# Minibinder design against a Polaromonas DUF1795 protein

The target is a DUF1795 domain-containing protein from a Polaromonas bacterium, possibly a single domain of that protein. Its site combines a face of β-strands, a helical flank and several surrounding loops.

Target sequence: MYKNTVFLKPAGWHELEGKAAANAFPMGTYATSPEPFSENKQFEMGITVQIFSGTQRLRGLEAKKAAVMFVKLALDKHKKEEVLMLSQMPSGDFERTVFRFRDAPPGLKPVIIHQFILANNVTDSMHVFTFESPEDTWAENWAKYGAPVISRLQVVPQLPIN

Starting binder, 70 residues: MDLREYAASASLSRRQVFAFVMMYAPLVDDDEEDEAKEIVLLLVKKFKNEEEKKEIIELFKKLRKEKKER

The predicted pose of the binder on its target:
């Protein structure tokens, strides 16, 4: 159970909190959006968090290596021009990754995805924070919601790398 | 809850399912692969776009192929 992570959702947003699969695959999930959640959990703009625990203990893969693999696999699926930002900042037992890319599957409205990944070998965990918005409204939504939320996550003293 | 039950009831985004499969596929034993495919199919069931489903299914296949070749 990983309830020590502080979630700073924008005021008035709806939220959906998932439970981790019990016993065999510890993972926590959370989503928040200005849109109400439908049966399909589809929103145009929102924030998700996913927390994997026991990356080394249960899976044999230390958290920092899991974060590197996550990015590598995502990069393999996108053209170079679709990768808008990539910064991997290892520091001892921690790694902070910023990964932003354009995602435009056929038949779908293009979106920009901004991911902030916190890997912590001490707590044996990987946190994946994702902000997602349609490309045509990205600049406004990032300035208003994405950047403030992500910046506050980075300075909150209860986050593993703080 | 067991993993199949979780996958049937979970409401995960596409990016969350991608991370799930990345972490899950390497843990699957060869004799459990059919069950694992079912779990992945349950996770993508709610996706509206077939290319999104294909993306996740191909990720799982890729990771399984790489593990078996070692």
């Amino acid at each position: 159970m990983y309830k020590n992570t502080v979630f700073l959702k924008p005021a008035g947003w709806h939220e959906l909190e998932g439970k981790a699969a019990a016993n065999a695959f510890p993972m926590g999930t959370y989503a928040t959006s200005p849109e109400p959640f439908s049966e399909n959990k589809q929103f145009e703009m929102g924030i998700t968090v996913q927390i994997f625990s026991g990356t080394q203990r249960l899976r044999g893969l230390e958290a920092k290596k899991a974060a590197v693999m996550f990015v590598k696999l995502a990069l393999d699926k996108h053209k170079k021009e679709e990768v808008l930002m990539l910064s991997q900042m290892p520091s001892g037992d921690f790694e902070r990754t910023v990964f932003r890319f354009r995602d435009a599957p056929p038949g779908l409205k293009p979106v920009i995805i901004h991911q902030f990944i916190l890997a912590n070998n001490v707590t044996d965990s990987m946190h994946v924070f994702t902000f997602e918005s349609p490309e045509d409204t990205w600049a406004e939504n990032w300035a208003k919601y994405g950047a403030p939320v992500i910046s506050r996550l980075q300075v909150v003293p209860q986050l593993p790398i703080n | 809850m067991d993993l199949r039950e979780y996958a049937a009831s979970a409401s995960l985004s596409r990016r969350q399912v991608f991370a799930f499969v990345m972490m899950y596929a390497p843990l699957v034993d060869d004799d459990e692969e059919d069950e694992a495919k079912e779990i992945v199919l349950l996770l993508v069931k709610k996706f509206k776009n077939e290319e999104e489903k294909k993306e996740i299914i191909e990720l799982f296949k890729k990771l399984r192929k790489e593990k078996k070749e070692r």

All structures and effects here come from computation, with no assay behind them. Each mutant is compared with the parent, the best design up to that point, and every change is in the binder.

## The target's strand face and its bordering loops

Y6F and A19N come first. Binder Y6, in helix 1, lies against target K19, A20 and M27, while A19, in helix 2, touches target F52 and F70. The mutant is predicted to bind more tightly and becomes the parent. F6 keeps the same neighbors, and N19 stays on F70 while adding a hydrogen bond to target Q50. That bond is a plausible source of the gain, though the two changes are not separated.

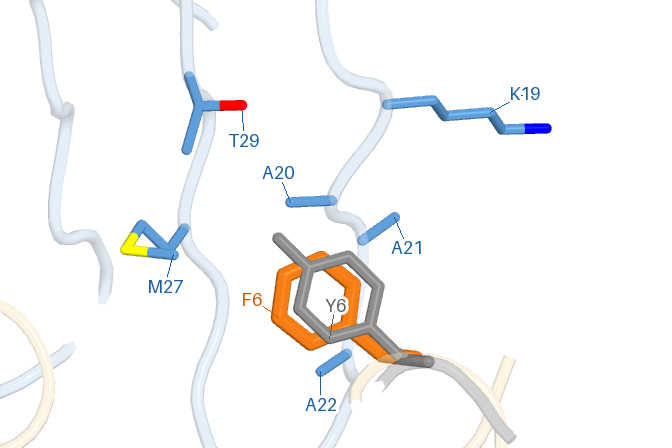
Y6F beside target K19, A20 and M27, with the old side chain gray, the new one orange and target residues blue. In every panel, a dashed line is a polar contact in that particular model; the text goes by what most predictions agree on, which may be fewer bonds.

M1F alters a terminus that only grazes target A21 to N23, and R15P replaces a helix 2 arginine that pairs with target D103 and rests on I113. Predicted affinity falls sharply. No reliable bound structure emerges, but proline would remove the salt bridge and could distort the helix.

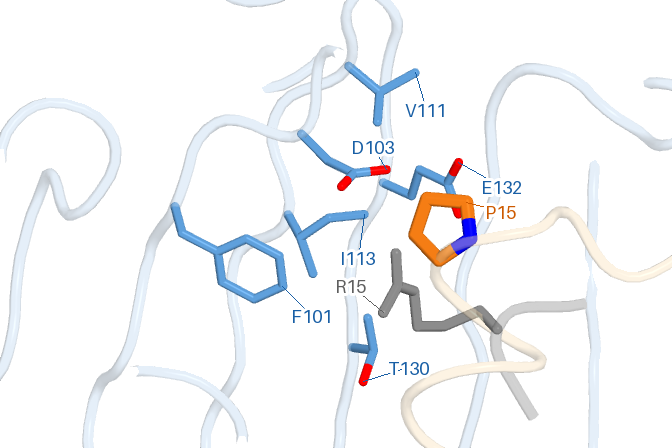
R15P with target F101, D103, I113 and E132.

L12H changes a loop leucine lying on target T29. With it, R14G removes a helix 2 side chain that pairs with target D103 and contacts L108. The calculation strongly disfavors the pair. H12 makes a backbone hydrogen bond to target Q42 but leaves T29, and G14 hardly reaches the target. Lost packing, a lost salt bridge and a more flexible backbone could all contribute.

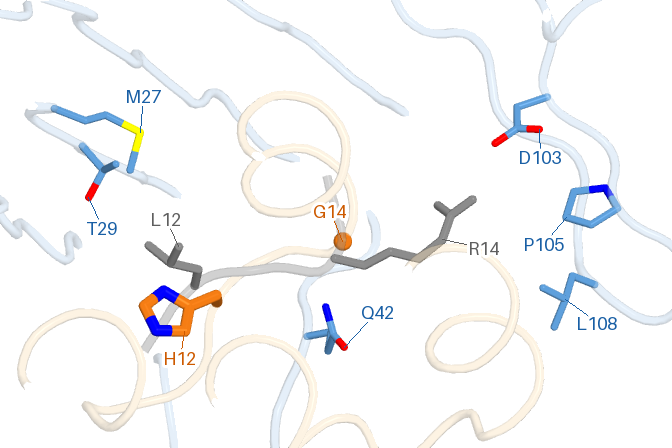
R14G and L12H near target T29, Q42, D103 and L108.

S11K changes a loop serine next to target K41, and Q16M replaces a helix 2 glutamine that lies on target T48 and Q50 and hydrogen-bonds to the Y30 backbone. The predicted effect is positive, and both changes are carried forward. K11 reaches target L16 and forms a salt bridge with E39. M16 gives up the Y30 bond but adds packing on T29, suggesting that a flexible nonpolar chain suits this strand surface.

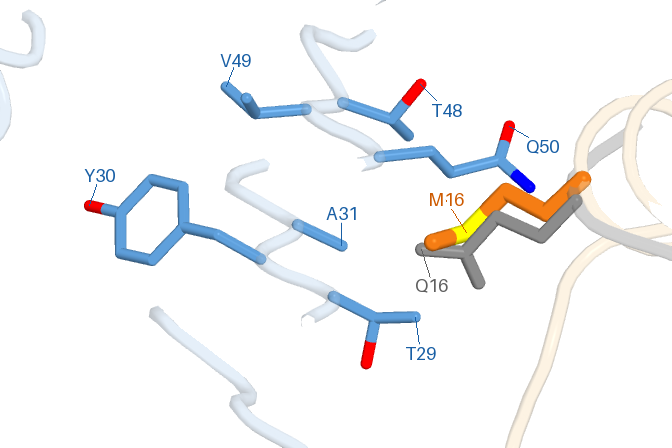
Q16M among target T29, Y30, T48 and Q50.

F6Y restores the hydroxyl on the ring beside target K19, A20 and M27, while L27N replaces a leucine touching target F25, R59 and L61. This mutant is predicted to bind much more weakly. Y6 keeps its contacts and adds target G18, whereas N27 retains only R59. The lost hydrophobic packing at 27 is the more visible explanation, although a cost from the hydroxyl cannot be excluded.

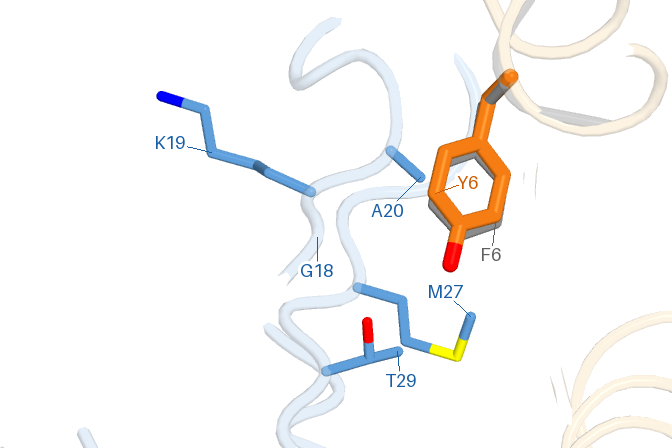
F6Y with target G18, K19, A20 and M27.

R14K shortens the side chain that meets target D103 and L108, and L63E puts an acid in place of a helix 4 leucine on target L73. The predicted effect is strongly negative. K14 keeps the backbone bond to target Q42 but loses both side-chain contacts, so positive charge alone may not be enough. E63 still lies against L73, probably a poor setting for a carboxylate.

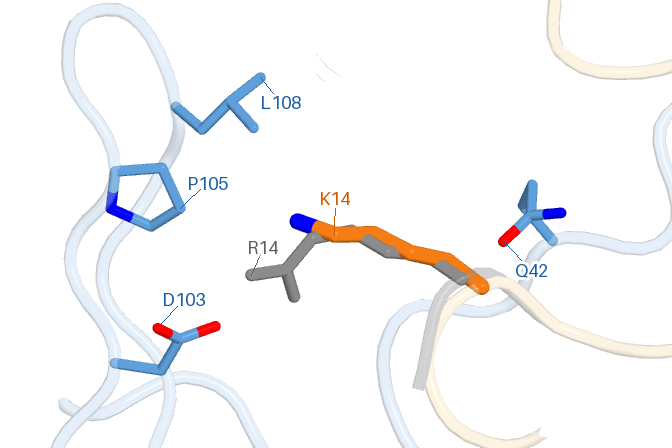
R14K with target Q42, D103 and L108.

E32Q neutralizes the helix 3 partner of target R59, and K46V changes a loop lysine at the fringe of target E39 and N40. Predicted affinity falls. Q32 now only brushes R59, and V46 remains marginal, which points to the missing salt bridge as the likelier cost.

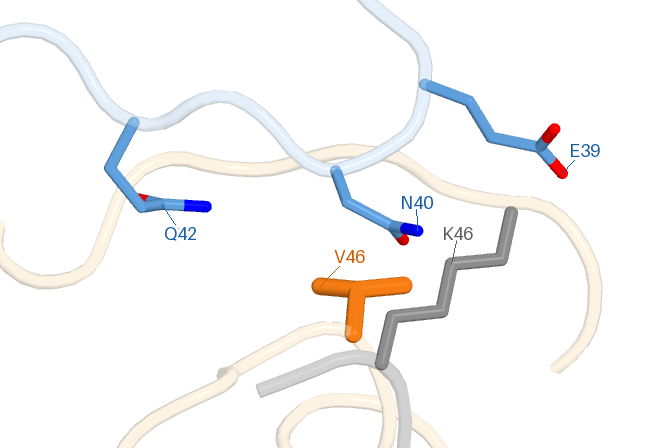
K46V near target E39, N40 and Q42.

L12R replaces the leucine on target T29, and N19K replaces the asparagine contacting target Q50 and F70. Together they are predicted to weaken binding greatly. The calculation finds no dependable placement, so there are no new contacts to read. A long, charged lysine may be hard to accommodate beside F70.

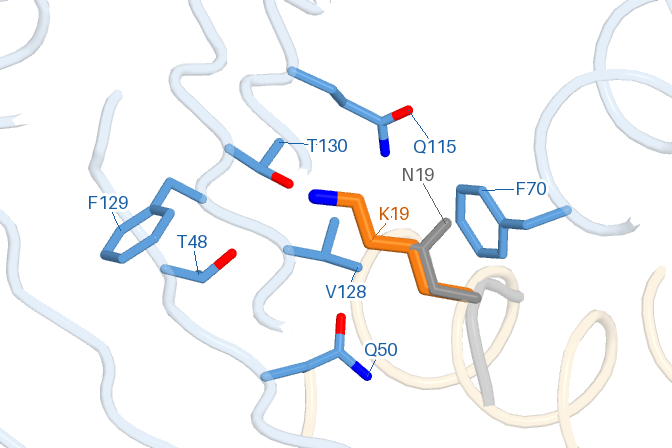
N19K, laid onto the parent's pose, among target Q50, F70 and Q115.

K48R and E52N alter binder residues resting on target N40 and L108, respectively. The mutant is disfavored by the calculation. Both replacements make only glancing contact with those partners, so even modest packing on these outer loops may count.

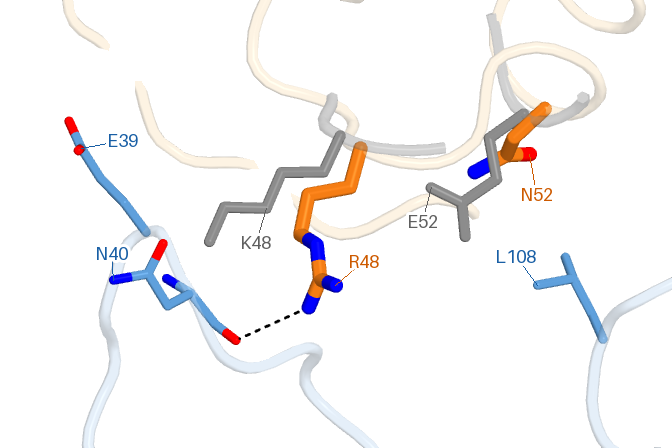
K48R and E52N near target N40 and L108.

## The target's helical flank and the F25 patch

F18W enlarges the ring on target K77, and P26N replaces a proline touching target M69. Predicted binding is far weaker. Both new residues keep those partners, so the local contacts explain little. More distant binder contacts disappear, including M16 on target T29, which may reflect a subtle reseating of the binder.

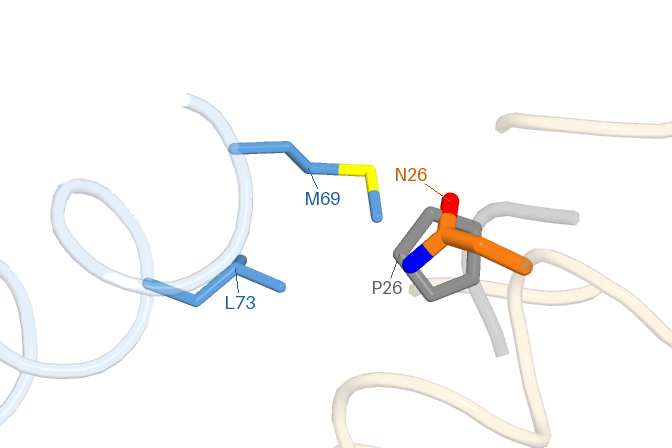
P26N beside target M69 and L73.

D2W changes a residue that scarcely meets target A21, while F20G removes the helix 2 ring lying on target F25 and M27. Predicted affinity drops steeply. W2 reaches A21, F25 and M27, but G20 offers almost no contact. A ring supplied from the terminus apparently cannot make up for one held on the helix, and glycine may also destabilize that helix.

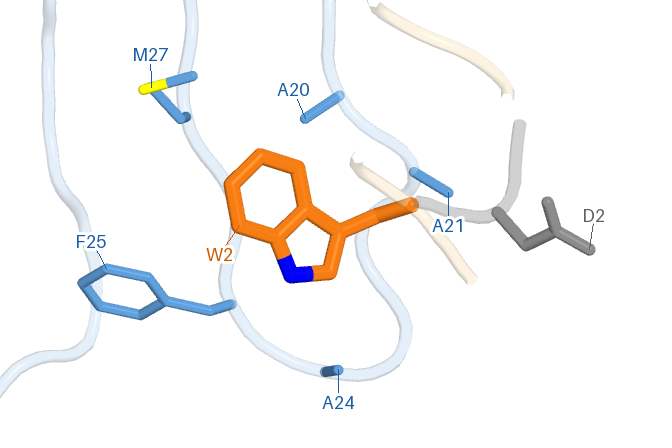
D2W with target A21, F25 and M27.

F47E changes a loop residue that just reaches target Q42, and E55W replaces a helix 4 acid close to target D103. The pair is predicted to weaken binding. W55 lies on target K77 and E47 has no stable target contact, while binder R14 loses its salt bridge to D103. Removing the like-charge pairing does not suffice here, perhaps because the changes disturb neighboring side chains.

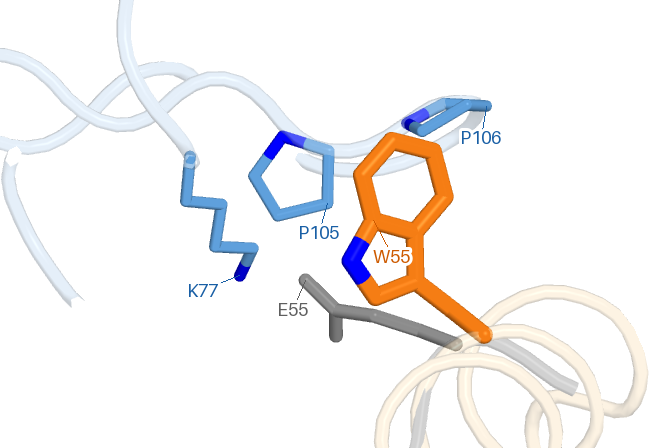
E55W near target K77, P105 and P106.

M22L changes the helix 2 residue set against target F70, L73 and A74, and E51L replaces a helix 4 acid with no consistent target contact. Predicted affinity rises, making this mutant the new parent. L22 keeps all three partners, and L51 adds contact with target G107. Leucine's less flexible shape may suit the hydrophobic flank, but the added loop contact could equally be responsible.

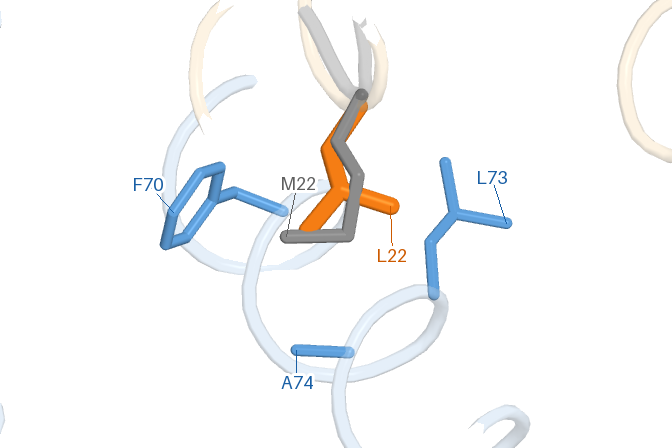
M22L against target F70, L73 and A74.

V28W enlarges a loop residue at the edge of target R59, and L63E again replaces the leucine on target L73. This mutant is heavily disfavored by the calculation. W28 reaches target F25 and E63 now pairs with R59, but binder N19 loses a hydrogen bond to target Q115. The new contacts suggest a rearranged interface. Both mutants containing L63E fare badly, although neither isolates it.

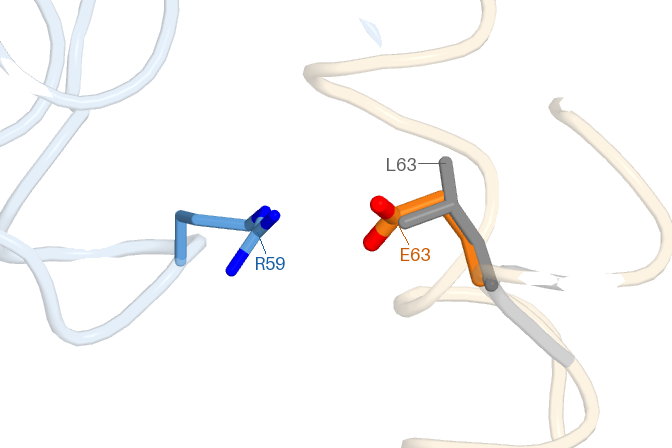
L63E near target R59, with the parent binder laid onto the new pose.

## Around target D103 and F25

S13H changes a loop serine on target F43, and E55K reverses the charge next to target D103. Predicted binding is essentially unchanged, and the parent is retained. H13 adds contact with target Q42 and a hydrogen bond to the F43 backbone. K55 pairs with D103, while binder R14 leaves D103 and L108, and both R14 and R15 pair with target E132. Gains and losses appear to cancel.

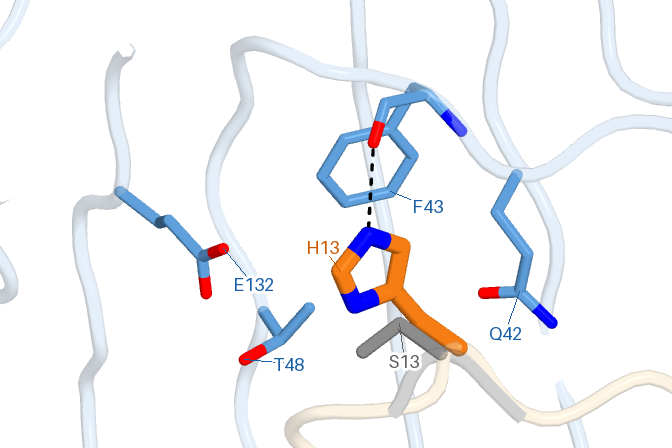
S13H with target Q42, F43, T48 and E132.

R15E reverses the charge of the arginine that pairs with target D103 and lies on F101 and I113. Y24A trims a ring touching target F25. The mutant is predicted to bind far more weakly, and its pose shifts. E15 keeps the packing and hydrogen-bonds to target Q115, but now places an acid beside D103. Repulsion is a likely cost, possibly compounded by the smaller surface that A24 offers F25.

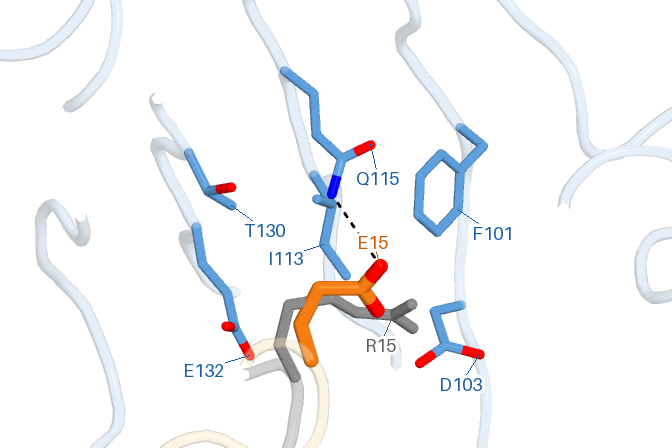
R15E among target F101, D103, I113, Q115 and E132.

Y24W enlarges that same ring on target F25, while E66W changes a helix 4 acid that grazes target K77. The predicted effect is large and negative. W24 stays on F25 and W66 gains target L73, so the contacts do not account for the loss.

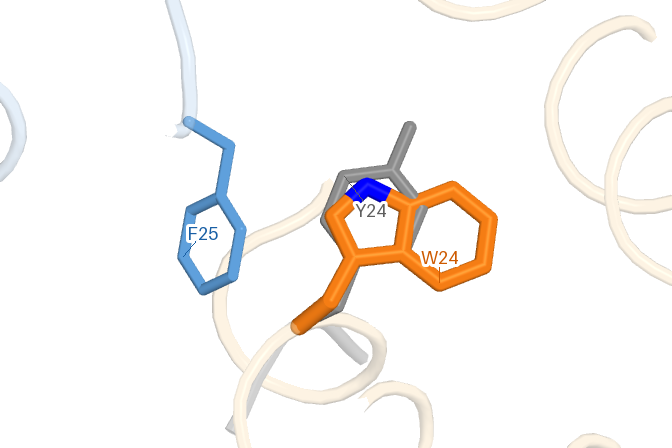
Y24W beside target F25.

R14F replaces the arginine engaging target D103 and L108, and K48L replaces the lysine on target N40. Predicted affinity falls a long way. The complex is too uncertain to interpret, but phenylalanine cannot form a salt bridge, and the result agrees with those of the glycine and lysine mutants at 14.

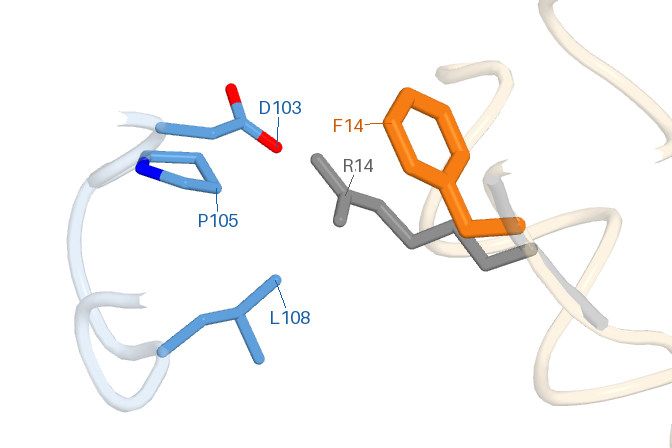
R14F near target D103, P105 and L108.

## The interface as a whole

The best design carries Y6F, S11K, Q16M, A19N, M22L and E51L. It is predicted to bind much more tightly than the starting binder, and its interface is modelled with confidence.

Final sequence: MDLREFAASAKLSRRMVFNFVLMYAPLVDDDEEDEAKEIVLLLVKKFKNELEKKEIIELFKKLRKEKKER

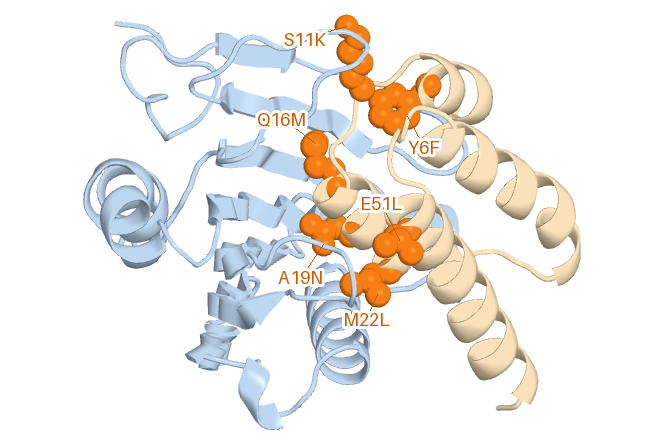
The final complex, with the target pale blue, the binder pale orange and side chains that differ from the start as orange spheres.

Changes were always tested in pairs, so preferences at single positions are inferences. The predictions favor an interface built on binder helix 2, with arginines at 14 and 15 facing target D103 and packing on L108, F101 and I113. On the strand face they favor methionine at 16 over target T29, T48 and Q50, and a small polar asparagine at 19 bonding to Q50 and Q115.

Around this center, the favored side chains are mostly hydrophobic. Binder F6, L12, F20, Y24 and L27 cover the target surface from K19 to T29, including F25 and M27. Binder F18, L22, P26 and L63 meet the helix running from target M69 to K77, and M23, never varied, spans F25, F52 and F70. At the rim, the predictions support keeping binder E32 opposite target R59, along with the light loop contacts of K11, K48, L51 and E52.

The calculation argues against replacing either arginine, stripping the ring from 20, or putting charged or polar side chains at 12, 27 or 63. It also discourages bulk for its own sake: every mutant that introduces tryptophan is predicted to bind more weakly, even where the new ring makes extra contacts.